Mutating an antibody Fv against a single-stranded DNA-binding protein

The starting design is an antibody Fv that lays its third heavy-chain loop, CDR-H3, along a strand of a single-stranded DNA-binding protein from Synechococcales. All structures here are models, and every effect on binding is predicted from them rather than measured. Residues are numbered sequentially along each chain, not by an antibody convention.

Target sequence: MTASITLVGRAATPLAAVFYESGSVRVTFAVTINRRRFGGPSEPFFLELWGKPAQRAHDEVQLGALIGVVGDLRMQDGKPWILVDRLEVLCAPCSDAAEVA

Starting design: VH: EVQLVESGGGLVQPGGSLRLSCAASGFDLSFYAIHWVRQAPGKGLEWVAYIWLVFNYTYYADSVKGRFTISADTSKNTAYLQMNSLRAEDTAVYYCARVDRLVIIIDDGGLGFAYWGQGTLVTVSS VL: DIQMTQSPSSLSASVGDRVTITCRASQSIDDDLAWYQQKPGKAPKLLIYSASSLQSGVPSRFSGSRSGTDFTLTISSLQPEDFATYYCQQDYDDALTFGQGTKVEIK

Predicted structure:
Amino acid sequence: MTASITLVGRAATPLAAVFYESGSVRVTFAVTINRRRFGGPSEPFFLELWGKPAQRAHDEVQLGALIGVVGDLRMQDGKPWILVDRLEVLCAPCSDAAEVA
Amino acid sequence: EVQLVESGGGLVQPGGSLRLSCAASGFDLSFYAIHWVRQAPGKGLEWVAYIWLVFNYTYYADSVKGRFTISADTSKNTAYLQMNSLRAEDTAVYYCARVDRLVIIIDDGGLGFAYWGQGTLVTVSS
Amino acid sequence: DIQMTQSPSSLSASVGDRVTITCRASQSIDDDLAWYQQKPGKAPKLLIYSASSLQSGVPSRFSGSRSGTDFTLTISSLQPEDFATYYCQQDYDDALTFGQGTKVEIK
């Protein structure tokens, strides 16, 4: 059914927010990882957030940001979705040169 | 409780075929990469192949590429290793294995294999 | 493929000894190395992942370290249950490889 997952990756799409009359907020976007071990270019994981964590993500997460995520992984229409419990911004987006140190 | 149970080993002639099963319980097999690792009698460990259904990905060691096919049946929570054109050097105990938990970190390896089955013996002999 | 050269191939030691096993990668693999213990007739048991992280339930006398492409497993005070064969394994790329093993025997 689902599996608990911890993931660190980069925001790959802009965050889409839907604000409901109930006061609920739903945010969706994609995150990618670069995985040499698992066959090269990463497929995206799709993230779904609700409520205050969704509001915070909408306010704080920029395209290309490095984020840490804890949640429940499920397959939806052949795609990996995470219902996010916790999200942390680990690093703001960096230029390509940021990796040089 | 996470468990992996291999089955399907036995005696087979060179050039023959055999299918191994790795039955998983306590977790959904589709979310974890399932690896096969073998050990010839009195020898060291050799990684063989993995399947990771989340990404629809498979990868094989060069020594078995073209002869072995890894697959899975999610309705039975079981991974399979189809072994064709078997050779004497394929004689080994075959283990299936997976990582401790799903921790996937950009630009990082993994957690190593925390869960292993008991192994199933394949003997390729005339 | 990345070659993992493990040394020594065997050693004899007494209970209480400090034991050191090394593994050298043929190229840089960052910290993407695991250590396993295996006893006869049993599946391997994970000891260390990510070069130096101790797996849950593994005694603290086991430790791992890295210097460049050289990796070391140390058992600070050998116990009777530690007589086994030890393997390193890189997980840097998809073609995973193991060292050839180090057998630790009672002196």
């Amino acid at each position: 059914m689902t599996a608990s997952i911890t993931l660190v990756g980069r925001a790959a799409t802009p965050l889409a927010a839907v604000f409901y009359e109930s006061g609920s907020v739903r945010v969706t976007f994609a995150v990618t990882i670069n995985r040499r071990r698992f066959g090269g270019p990463s497929e995206p994981f799709f993230l779904e957030l609700w409520g205050k964590p969704a509001q915070r993500a909408h306010d704080e997460v920029q395209l290309g940001a490095l984020i840490g995520v804890v949640g429940d992984l499920r397959m939806q229409d052949g795609k990996p979705w995470i219902l996010v419990d916790r999200l942390e911004v680990l690093c703001a987006p960096c230029s390509d040169a940021a990796e040089v140190a | 409780e996470v468990q992996l149970v291999e089955s399907g080993g036995g005696l087979v002639q060179p050039g023959g075929s055999l299918r191994l099963s790795c039955a998983a319980s306590g977790f959904d097999l589709s979310f974890y990469a399932i690896h096969w690792v073998r050990q010839a009698p009195g020898k060291g460990l050799e990684w063989v192949a993995y399947i990771w259904l989340v990404f629809n990905y498979t990868y094989y060691a060069d020594s078995v590429k073209g002869r072995f096919t890894i697959s899975a049946d999610t309705s039975k929570n079981t991974a399979y290793l189809q072994m064709n054109s078997l050779r004497a050097e394929d004689t080994a105990v075959y283990y299936c294995a997976r990582v401790d938990r799903l921790v996937i970190i950009i630009d990082d390896g993994g957690l190593g294999f925390a869960y292993w089955g008991q192994g199933t013996l394949v003997t390729v002999s005339s | 493929d990345i070659q993992m050269t493990q040394s020594p191939s065997s050693l004899s030691a007494s209970v209480g000894d400090r034991v050191t096993i090394t593994c050298r990668a043929s190229q840089s693999i960052d910290d993407d190395l695991a250590w396993y213990q295996q006893k006869p007739g049993k599946a391997p048991k994970l000891l260390i992942y990510s070069a130096s992280s101790l797996q849950s339930g593994v005694p603290s006398r086991f430790s791992g370290s890295r210097s460049g492409t050289d990796f070391t497993l140390t058992i600070s005070s050998l116990q009777p249950e530690d007589f086994a064969t030890y393997y390193c394994q890189q997980d840097y790329d998809d073609a995973l490889t193991f060292g050839q093993g180090t057998k630790v025997e009672i002196k």

Heavy L102, I104 and I106 form backbone hydrogen bonds with target T6 and V8. Heavy F31, V54 and F55 cover a largely hydrophobic patch that includes target F45, L73 and M75, while heavy Y50, W52 and Y57 gather around target F38. Light D30 and D32 form salt bridges with target R36. Each mutant is compared with the parent sequence, the best design up to that point.

Introducing light D32->W, in CDR-L1, lowers the predicted affinity. The aspartate pairs with target R36, and tryptophan replaces its charge with a bulky ring. Losing the salt bridge is a plausible cause, although the mutant cannot be placed reliably on the target.

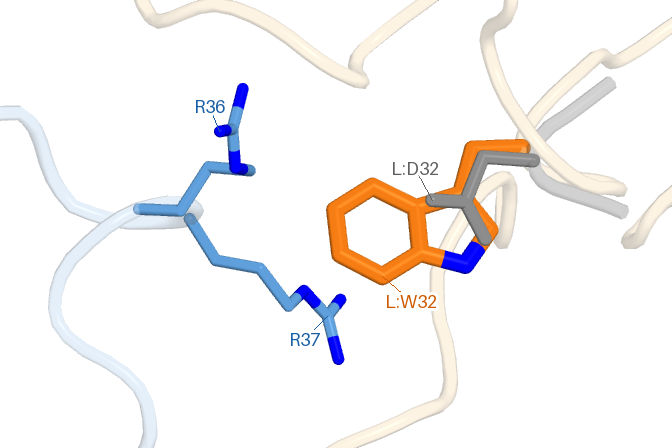
Light D32->W with target R36 and R37, showing the old side chain in gray, the new one in orange and target residues in blue. These views use one predicted model apiece and draw its polar contacts as dashes; the text follows the consensus of the predictions, so the two can differ.

Grafting heavy F55->N, Y57->Q and G109->R onto the parent sequence greatly loosens its modelled grip. In the parent, the two CDR-H2 rings rest on target F45 and F38, and heavy G109 grazes target R37. The mutant's placement is uncertain. Removing aromatic surface and adding positive charge near an arginine could both hurt, but their effects cannot be separated.

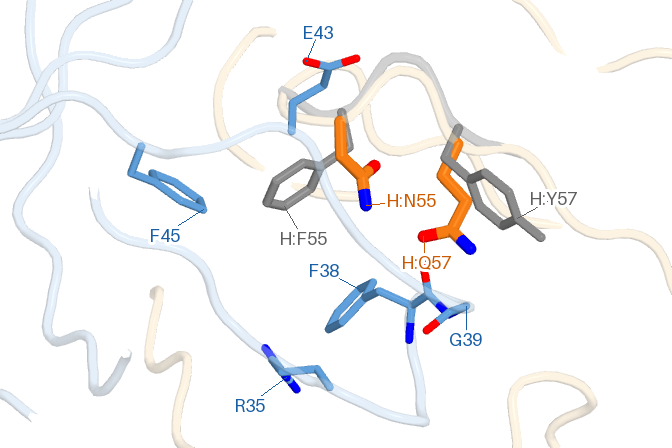
Heavy Y57->Q and F55->N with target R35, F38, G39, E43 and F45.

Predicted binding after heavy D107->P is worse than the parent's. The aspartate only brushes target N34 and R36, and proline still brushes R36. However, neighboring heavy I106 loses its backbone hydrogen bond and side-chain contact with target V8, and light D94 loses its hydrogen bond to target F38. Proline restricts the backbone and may pull the loop away from the strand.

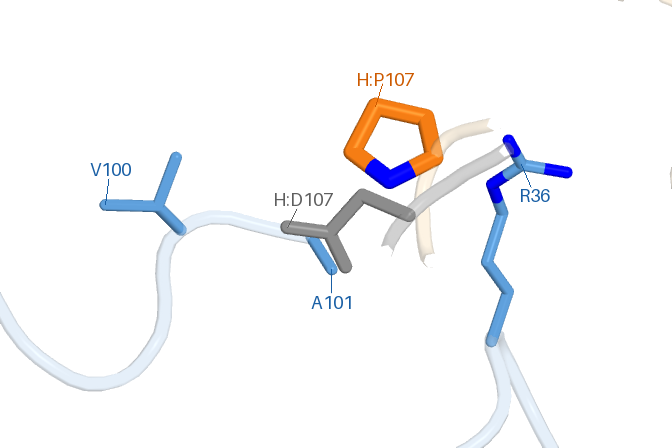
Heavy D107->P with target R36, V100 and A101, the old binder overlaid on the new pose.

If you make heavy G109->E, computed binding stays about the same. Glycine lies at the fringe of target R37, and glutamate at the fringe of target R35. An acid suits these basic surroundings in principle, but it forms no steady salt bridge and is not kept.

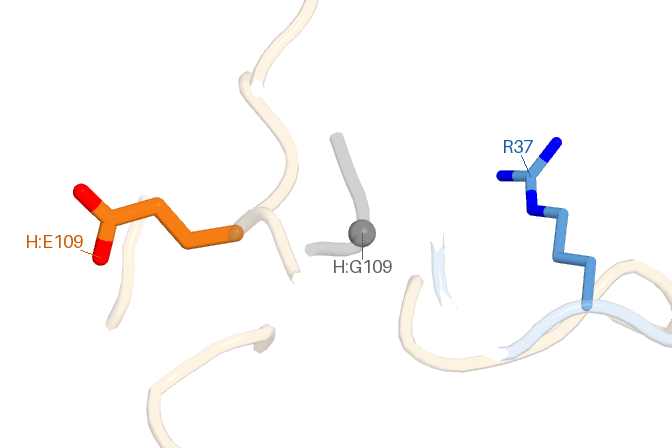
Heavy G109->E with target R37.

Following heavy L102->N, the complex is predicted to be less stable. Leucine lies against target I5 while its backbone bonds to target T6. The mutant yields no dependable model, but a polar amide is probably a poor partner for the hydrocarbon side chain of I5.

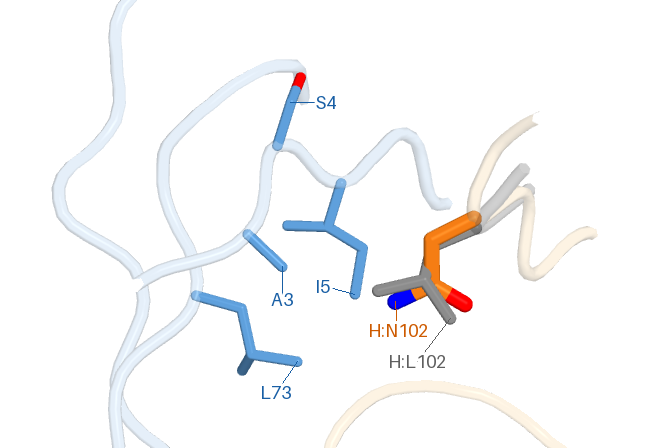
Heavy L102->N with target A3, S4, I5 and L73.

Against the target, heavy T58->Q makes for an essentially unchanged binder in the prediction. Neither side chain at this CDR-H2 position holds a steady contact. Heavy F55 gains contact with target P80, and heavy Y59 with target F38, without evident benefit, so threonine stays.

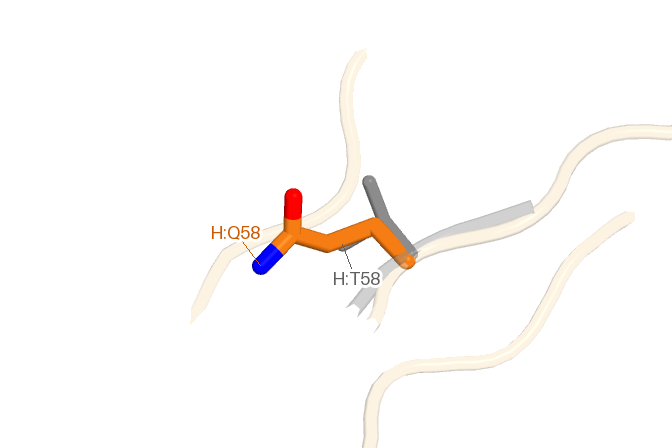
Heavy T58->Q, with no target residue close enough to be drawn.

Introducing heavy I106->A, heavy D107->F and light D94->E lowers the expected affinity. In the parent, heavy I106 meets target V8 and N34, heavy D107 skims target N34 and R36, and light D94 lies against target R37 and F38. The mutant's contacts are unresolved. Lost hydrophobic surface, lost charge or the longer acid might each contribute.

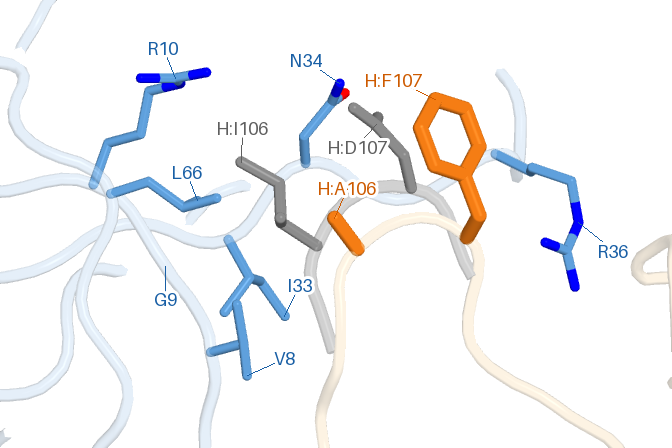
Heavy I106->A and D107->F with target V8, G9, R10, I33, N34, R36 and L66.

Grafting heavy V99->N, heavy L102->Y and light D91->S onto the parent sequence sharply loosens its predicted grip, and the mutant has no well-defined position. Heavy V99 has no steady target contact in the parent, and light D91 only grazes target R37. Heavy L102, beside target I5 and T6, is the most involved of the three, but this mutant alone cannot assign blame.

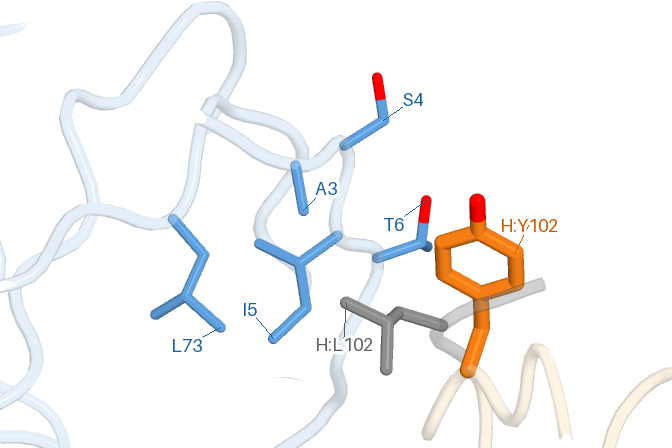
Heavy L102->Y, as part of the triple mutant, with target A3, S4, I5, T6 and L73.

Modelled binding after heavy L102->Y alone is far worse than the parent's, again with uncertain placement. This mutation therefore suffices for a large loss. Considered alongside asparagine, tyrosine suggests that the space beside target I5 needs a side chain that is both nonpolar and moderate in size.

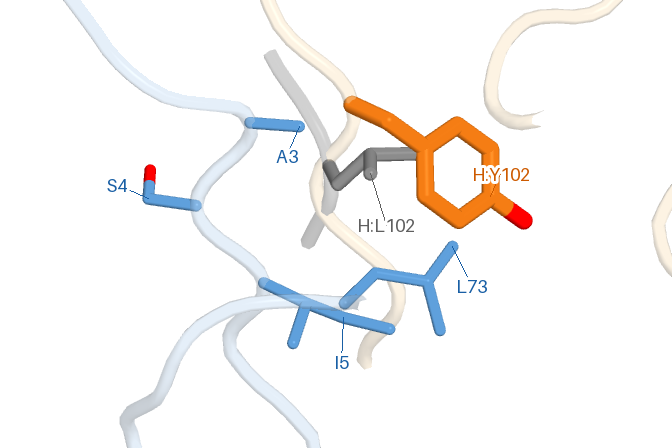
Heavy L102->Y alone with target A3, S4, I5 and L73.

If you make heavy S30->T, heavy I106->F and light A95->P together, predicted binding goes up. Threonine reaches target M75, where serine had no steady contact. Phenylalanine keeps isoleucine's contact with target N34 but not those with target V8, and light position 95 stays clear of the target. Elsewhere, heavy Y32 meets target A3 and heavy I104 meets target R35, while light D94 loses its hydrogen bond to target F38. Added packing may explain the gain, though no single mutation can be credited. All three enter the parent sequence.

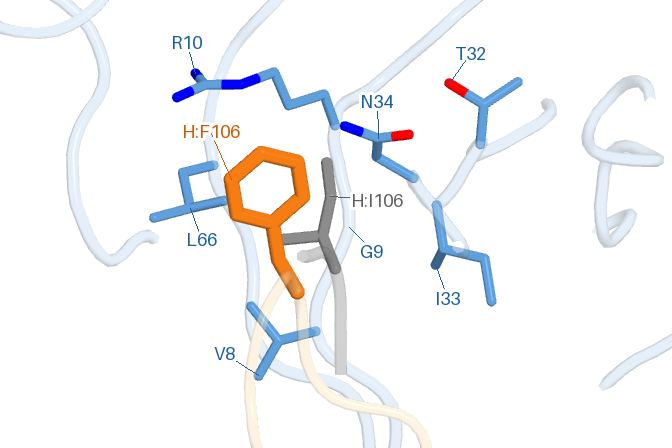
Heavy I106->F with target V8, G9, R10, T32, I33, N34 and L66.

Following heavy V54->I, the modelled complex is more stable. Valine touches target M75 and P80, whereas isoleucine touches target F45, L73 and M75, and heavy I104 gives up its own contact with F45. The extra carbon probably fills this hydrophobic patch more completely. The mutation is carried forward.

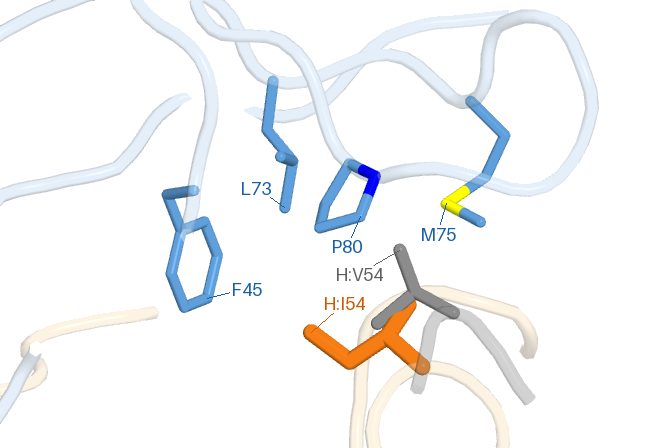
Heavy V54->I with target F45, L73, M75 and P80.

Against the target, heavy D107->Y makes for a worse predicted binder. In the current parent, the aspartate lies against target R35 and R36, forming both a salt bridge with R36 and a hydrogen bond to its backbone. Tyrosine contacts only target R37. Like proline earlier, it removes a small acid from basic surroundings, which may contribute to both losses.

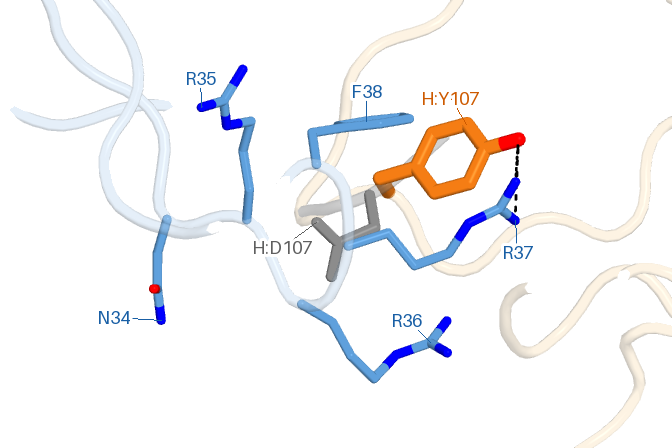
Heavy D107->Y with target N34, R35, R36, R37 and F38.

Introducing heavy F31->L, in CDR-H1, raises the computed affinity. Leucine retains the ring's contacts with target T2, A3, L73 and M75 but drops target M1 and R74. Heavy D28 also leaves target M1, and light D91 gains a salt bridge with target R37. A smaller side chain may let the Fv settle more favorably, though the local contacts alone do not explain the gain. Leucine joins the parent sequence.

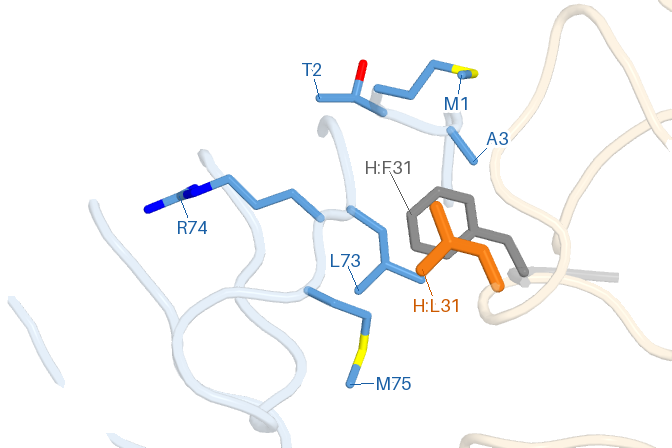
Heavy F31->L with target M1, T2, A3, L73, R74 and M75.

Grafting heavy I104->A onto the parent sequence greatly loosens its expected grip. The backbone bonds to target T6 and V8 survive, but alanine touches target L7 in place of I33. Heavy I54 shifts from target F45 to L73 and M75, heavy L31 leaves target M75, and heavy D107 loses its hydrogen bond to target R36. A methyl group probably leaves a cavity, for which backbone pairing cannot compensate.

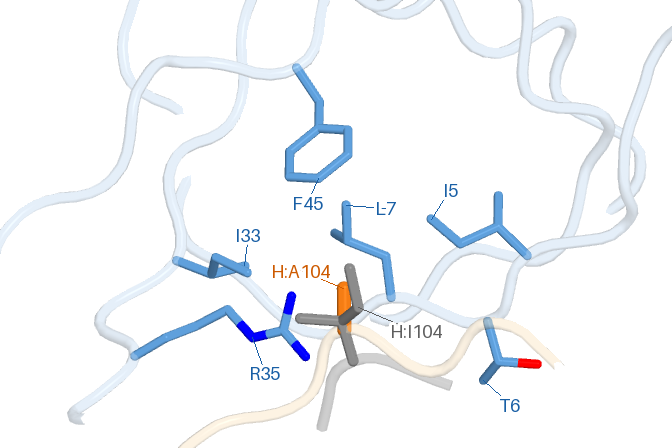
Heavy I104->A with target I5, T6, L7, I33, R35 and F45.

Predicted binding after heavy I104->L is better than the parent's. Leucine preserves the same backbone bonds and reaches target L7 while keeping I33. Heavy T30 gains contact with target M75 and heavy Y57 bonds to the backbone of target R37, while heavy L31 leaves target T2 and A3 and heavy Y50 leaves target F38. Leucine has isoleucine's volume but branches farther out, which seems to suit this space. The mutation is kept.

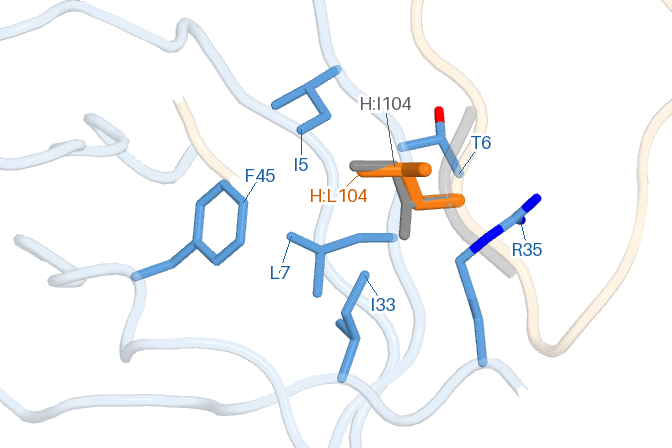
Heavy I104->L with target I5, T6, L7, I33, R35 and F45.

This mutant is the best design overall, with a confidently modelled interface and far better predicted binding than the start. It carries heavy S30->T, F31->L, V54->I, I104->L and I106->F, plus light A95->P.

Final design: VH: EVQLVESGGGLVQPGGSLRLSCAASGFDLTLYAIHWVRQAPGKGLEWVAYIWLIFNYTYYADSVKGRFTISADTSKNTAYLQMNSLRAEDTAVYYCARVDRLVLIFDDGGLGFAYWGQGTLVTVSS VL: DIQMTQSPSSLSASVGDRVTITCRASQSIDDDLAWYQQKPGKAPKLLIYSASSLQSGVPSRFSGSRSGTDFTLTISSLQPEDFATYYCQQDYDDPLTFGQGTKVEIK

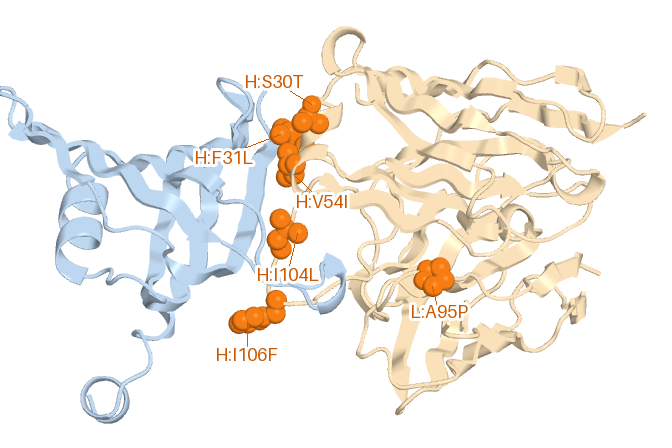
The final complex, with the target in pale blue, the binder in pale orange and side chains that differ from the start as orange spheres.

The predictions favor a binder that pairs its CDR-H3 backbone with target T6 and V8, using leucine at heavy 102 against target I5 and at heavy 104 against target L7 and I33. The patch formed by target F45, L73 and M75 prefers medium aliphatic side chains, leucine at heavy 31 and isoleucine at heavy 54. The best model also surrounds target F38 with aromatic heavy W52, F55 and Y57, and meets target R36 and R37 with aspartates at heavy 107 and light 91 and 94, although not all were tested singly. The predictions argue against asparagine or tyrosine at heavy 102, alanine at heavy 104, proline or tyrosine at heavy 107, and tryptophan in place of the acid at light 32.